The target was a DUF4174 domain-containing protein from Planctomycetota. Its binding site combined helical surfaces bearing aromatic, aliphatic and charged side chains with neighbouring loops and strands.

Target sequence: MLTSLTLLLLMDPSVGVQSQQVAANLPTHFTSYTLAYREAQRSKKPLLVVLNPGEESSEVPVHLEDVRKTQQRRKLLERFVVVEIDTSTSHGQTVHKLFENKPLPHVAVIEREQQWQVFRTSRKLQGEDWNKILQTFQNGDRTASLNLDVQLQCPT

Starting 64-residue minibinder: SDEDRKELADHGARMFLQRGEENPALADLSREFKRAFMRAKREGRSGEALLAIVYRFQRRMAAR

A model of the two together, with the target as the first chain:
Amino acid sequence: MLTSLTLLLLMDPSVGVQSQQVAANLPTHFTSYTLAYREAQRSKKPLLVVLNPGEESSEVPVHLEDVRKTQQRRKLLERFVVVEIDTSTSHGQTVHKLFENKPLPHVAVIEREQQWQVFRTSRKLQGEDWNKILQTFQNGDRTASLNLDVQLQCPT
Amino acid sequence: SDEDRKELADHGARMFLQRGEENPALADLSREFKRAFMRAKREGRSGEALLAIVYRFQRRMAAR
């Protein structure tokens, strides 16, 4: 009799409600760079950064809902902490400057071991490109390579 | 907040120092950055001051 109720009571106060203990099970779509970065370090996951233009810009943003349209990409995205930054905000302008004010939209991957930036592009990405990026960096290893960068430098 | 800006500055510093590790031509600039940034941290400078150091060195790197 007391075991089930006691376990529920022990979970409720602060420990069970601290979403951070189950953050790996939450949707990992952040809008704060610092919060996303902390979660990526805590969960030992790579960080996917999407820097988007504001609503007043004519630039076409990355629509993460389109990236999530296939089951394969949804499963791959679970291996990342994802942050979408609106660069029209004060926070977003600061983050955009840290990424050297690259043309928008801008996509970067930060690996989980030493938080190195292992990929970034302002090129428009299509579904196959997203598959390659997510597959290449899903383990968050610094030694991963991306053939997409080679293709960009040596177009054939 | 100032703590958030300090955290952003630390991340910017990590990214800048990565450039020096990857490119020997930037090694001297990277060492100068590290000295200036670490001095500012020891002096207890604000997050804005730390970010300004990151931005200043990014501009110097871009001018090369």

The starting binder engaged the site through two helices. Helix 1 ran from target Tyr33, Tyr37 and Arg38 to the loop around Trp116, while helix 3 lay against target Thr94, Lys97 and Leu98. All structures were computed, and the effect of each mutation was inferred from a model's assessment of the interface rather than measured.

The first design introduced Y55F in helix 3, where the tyrosine had rested against target Lys97. Predicted binding rose relative to the starting binder. Phe55 kept that contact and also reached target Leu98, suggesting that a ring without the hydroxyl better suited this largely nonpolar surface. This design became the current lead.

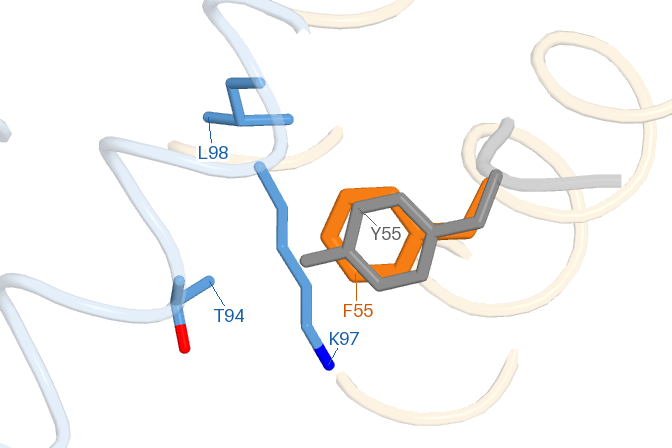
Y55F is shown with the old side chain in gray, the new one in orange, and target Thr94, Lys97 and Leu98 in blue. Dashes in these pictures mark polar contacts in a single prediction; only those that persist from model to model count as bonds in the text.

R19Q replaced a helix 1 arginine that formed a salt bridge with target Glu100 but lay near the like-charged target Arg120. The modelled interaction kept about the strength of the current lead, and the mutation was not retained. Gln19 hydrogen-bonded to Glu100, so relief from repulsion may have offset the loss of the ion pair.

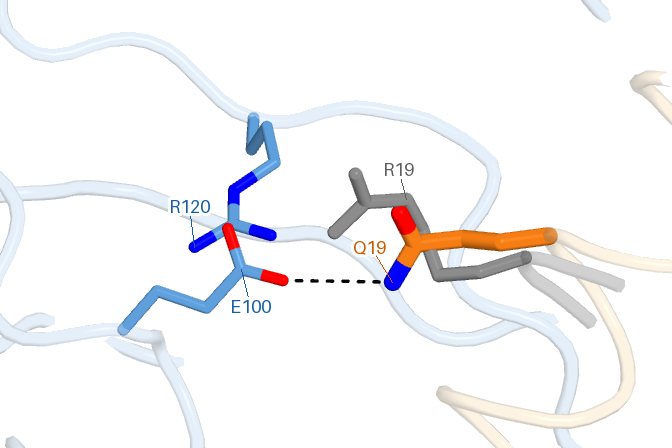
R19Q is shown with target Glu100 and Arg120.

M61R changed a helix 3 methionine that only grazed target Glu100. The complex showed improved predicted binding. Arg61 formed a salt bridge with Glu100, probably turning a marginal contact into a useful charge pair, and binder Arg14 gained contact with target Gln115. The current lead became Y55F+M61R.

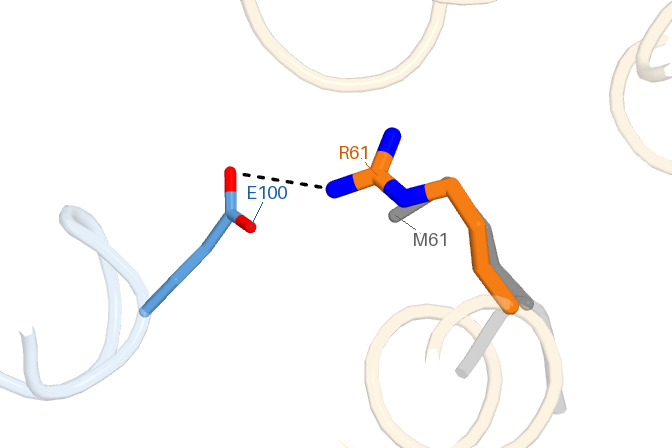
M61R is shown beside target Glu100.

Q18V altered a helix 1 glutamine that lay against target Trp116 and hydrogen-bonded to the backbone of target Gln117. Per the model, binding fell below that of the current lead. Val18 still touched Trp116, but the hydrogen bond disappeared, and binder Met15 lost contact with target Leu98 and Phe99. The short, nonpolar side chain apparently could not anchor the helix to the loop in the same way.

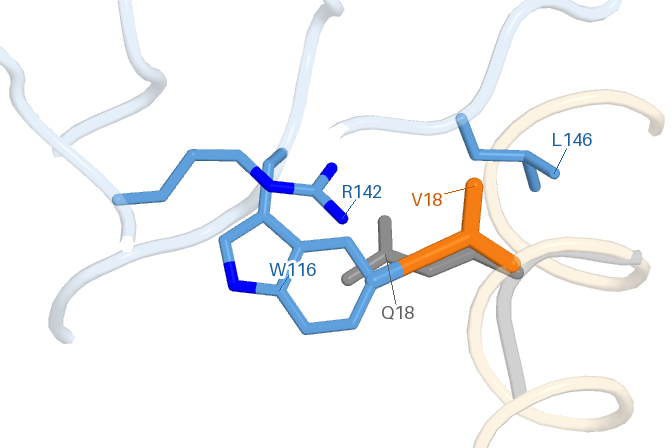
Q18V is shown with target Trp116, Arg142 and Leu146, with the old binder laid onto the new pose.

D4R reversed the charge of a helix 1 aspartate paired with target Arg38. The predicted interaction was about as strong as that of the current lead, which kept Asp4. Arg4 merely brushed target Thr34, while binder Leu8 and Gln18 shifted partners. The lost salt bridge either contributed little or was offset by these rearrangements.

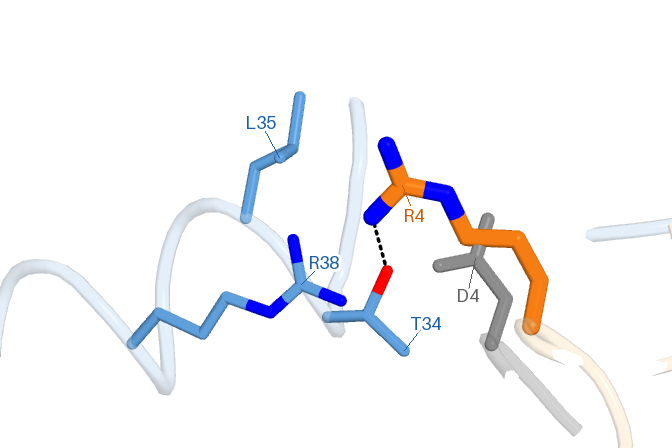
D4R is shown with target Thr34, Leu35 and Arg38.

R19G removed the helix 1 side chain that paired with target Glu100 near target Arg120. The complex showed impaired binding in the model. Gly19 made no persistent contact with the target. Since glutamine had been tolerated in an earlier design, the cost probably came from losing a polar contact altogether or from glycine's low helix propensity, rather than from charge alone.

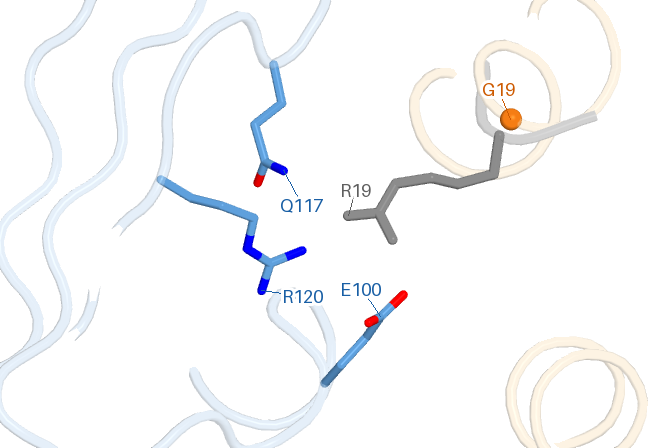
R19G is shown with target Glu100, Gln117 and Arg120.

R5E reversed the charge of a helix 1 arginine in marginal contact with target Thr94. Computed binding moved upward from the current lead. Glu5 had no lasting target contact, but binder Asp4 now touched target Thr34, and binder His11 and Arg14 gained hydrogen bonds to target Gln115, the former to its backbone. The benefit seemed indirect, perhaps because a negative charge suits the amino-terminal end of a helix. The current lead became R5E+Y55F+M61R.

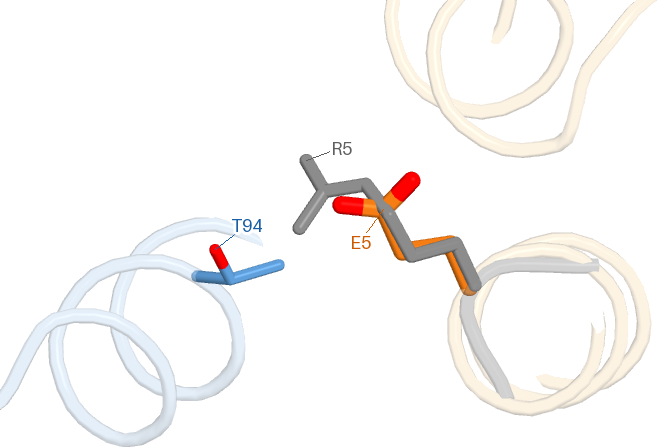
R5E is shown beside target Thr94.

G20A added a methyl group at a helix 1 position with no regular target partner. The modelled interaction lost strength against the current lead. Ala20 also stayed clear of the target, yet binder Asp4 lost its contacts with target Thr34 and Arg38, and binder His11 lost its bond to the target Gln115 backbone. The added bulk may have shifted the helix, although no direct contact explained the result.

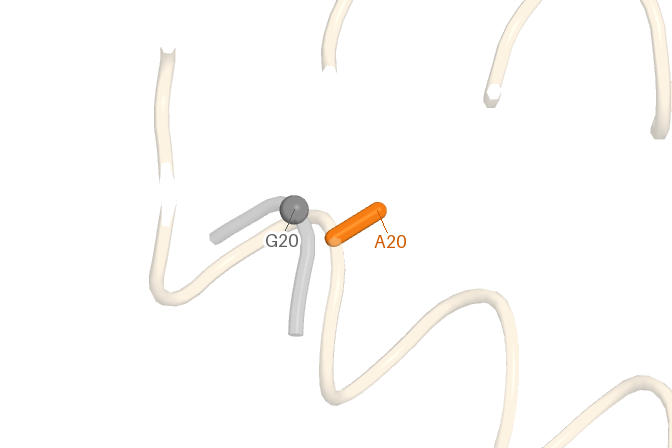
G20A is shown with no target residue close enough to draw.

K34Y placed an aromatic ring in helix 2, where the lysine had not engaged the target. Predicted binding was essentially unchanged, and the current lead stood. Tyr34 likewise remained outside the interface, which probably accounted for the neutral result.

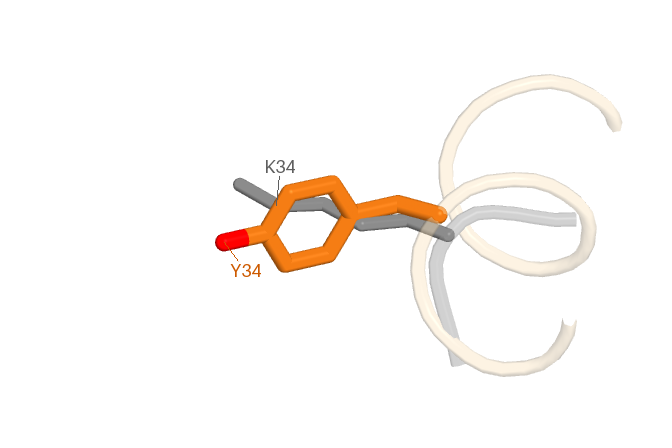
K34Y is shown without any nearby target residue.

L29I exchanged a helix 2 leucine, also without a target partner, for its isomer. Per the model, binding moved neither up nor down appreciably, and Leu29 was kept. Ile29 formed no target contact, as expected for a conservative change away from the site.

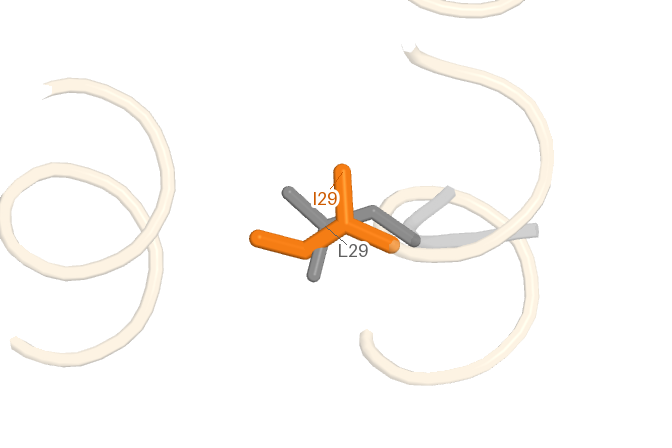
L29I is shown with no target residue in drawing range.

K6R changed a helix 1 lysine that had no persistent target contact. The predicted interaction roughly matched the current lead and did not displace it. Arg6 preserved the charge and found no partner. The hydrogen bond from binder Arg14 to target Gln115 disappeared, as it had with K34Y, suggesting that it was dispensable.

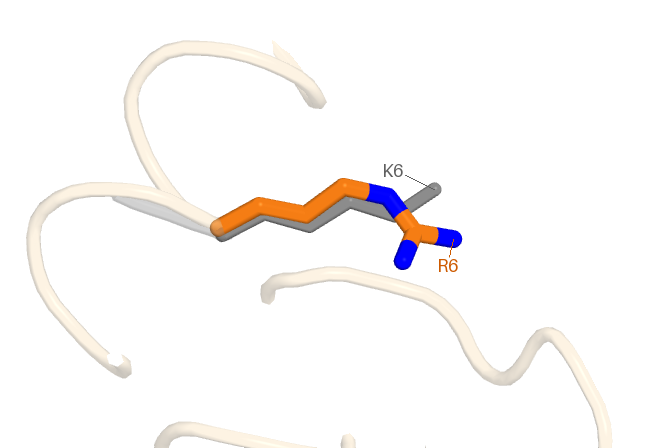
K6R is shown with no target residue nearby.

I53V shortened a helix 3 side chain that lay off the interface. The complex showed about the same computed binding, so Ile53 stayed. Val53 did not engage the target either, and the binder apparently accommodated the smaller residue.

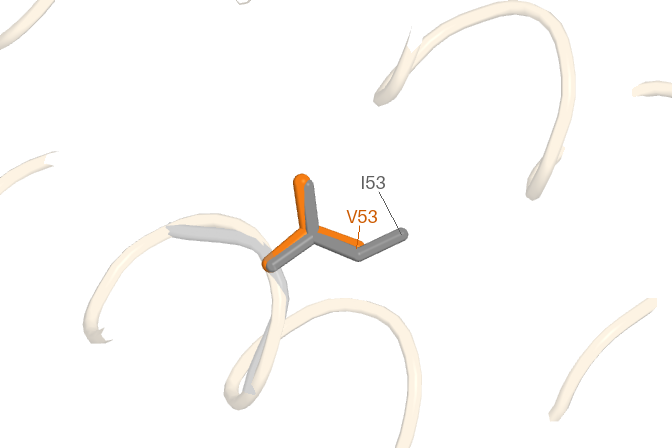
I53V is shown with no target residue near enough to include.

E22T replaced a helix 1 glutamate that leaned on target Trp116. Modelled binding stayed about level with the current lead, which was retained. Thr22 still met the indole ring, implying that this contact needed neither a negative charge nor a long side chain.

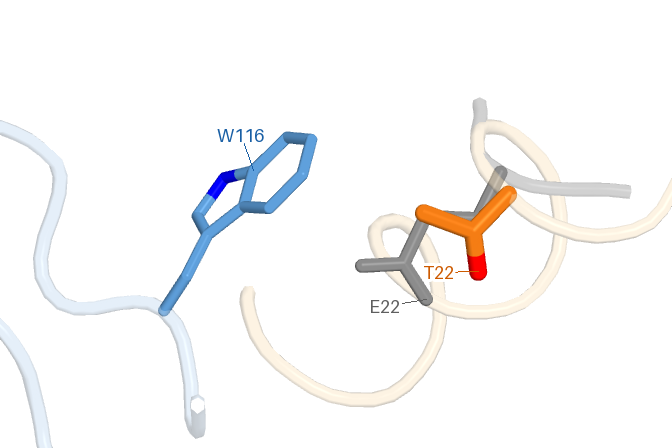
E22T is shown beside target Trp116.

E21A truncated the adjacent glutamate, which also touched target Trp116. The interaction was predicted to keep roughly the same strength, and the mutation was not carried forward. Ala21 maintained the contact, so the atoms nearest the backbone probably sufficed.

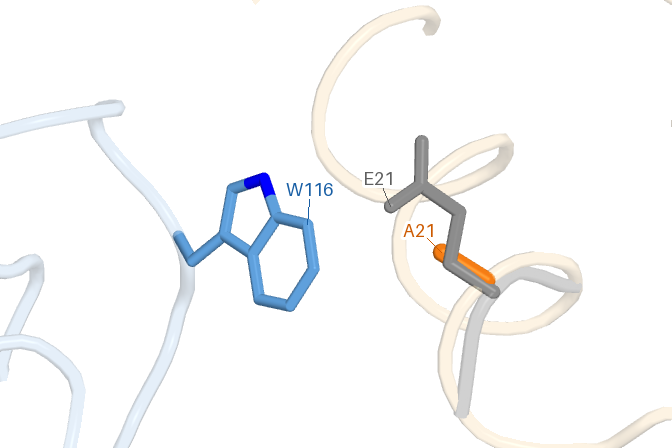
E21A is shown beside target Trp116.

R61H replaced the helix 3 arginine that formed a salt bridge with target Glu100. The complex showed weaker predicted binding than the current lead. His61 scarcely reached Glu100, much like the original methionine. Histidine is shorter than arginine and mostly uncharged at neutral pH, supporting the inference that this position benefited from a long, positive side chain.

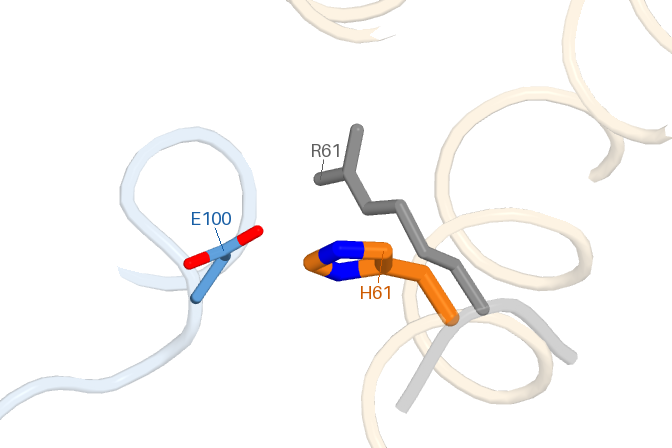
R61H is shown beside target Glu100.

Q18L substituted leucine for the helix 1 glutamine that contacted target Trp116 and bonded to the target Gln117 backbone. Per the model, binding dropped far below that of the current lead. Leu18 preserved the Trp116 contact but not the hydrogen bond. Binder His11 also lost its contacts with target Ile110 and Gln115, and binder Asp4 left target Thr34. Together with the valine result, this suggested that nonpolar contact could not replace the glutamine amide.

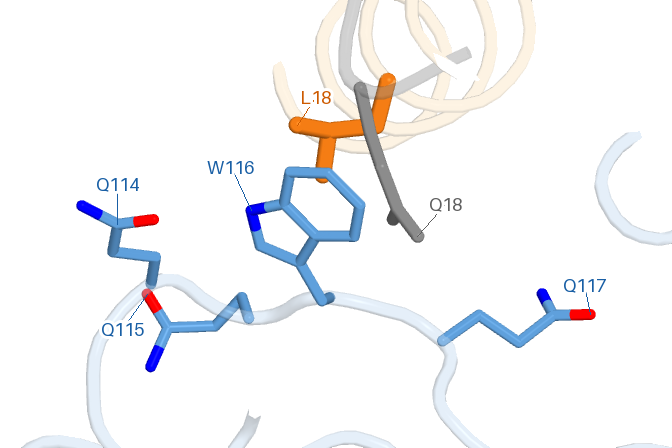
Q18L is shown with target Gln114, Gln115, Trp116 and Gln117.

The best design overall was R5E+Y55F+M61R, which had a confidently modelled interface and was predicted to bind far better than the starting binder.

Final sequence: SDEDEKELADHGARMFLQRGEENPALADLSREFKRAFMRAKREGRSGEALLAIVFRFQRRRAAR

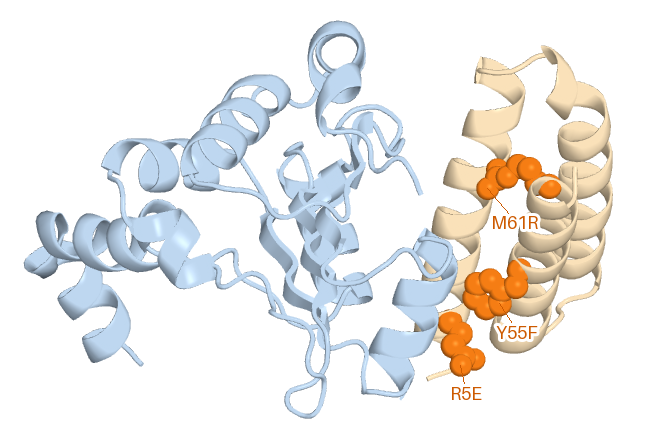
The final complex is shown with the target in pale blue, the binder in pale orange, and the side chains changed by R5E+Y55F+M61R as orange spheres.

The predictions favored a binder that combined nonpolar packing with well-placed polar groups. On helix 1, glutamine was preferred at position 18, where it both touched target Trp116 and bonded to the Gln117 backbone. Binder His11 sat against target Tyr33, Tyr37 and Ile110, while binder Leu8 and Met15 covered target Tyr33, Leu98 and Phe99, although these positions were never varied. On helix 3, the predictions favored phenylalanine at 55 against target Lys97 and Leu98, and arginine at 61 opposite target Glu100. The unvaried binder Gln58 added a hydrogen bond to the target Leu98 backbone.

Toward the edges, glutamate was favored over arginine at binder position 5 despite making no steady contact. Binder Asp4 and Glu7 paired with target Arg38, but position 4 tolerated charge reversal, and positions 21 and 22 accepted smaller neutral residues. The predictions argued against aliphatic residues at 18, glycine in place of a long polar side chain at 19, alanine in place of glycine at 20, and side chains at 61 that could not form the salt bridge.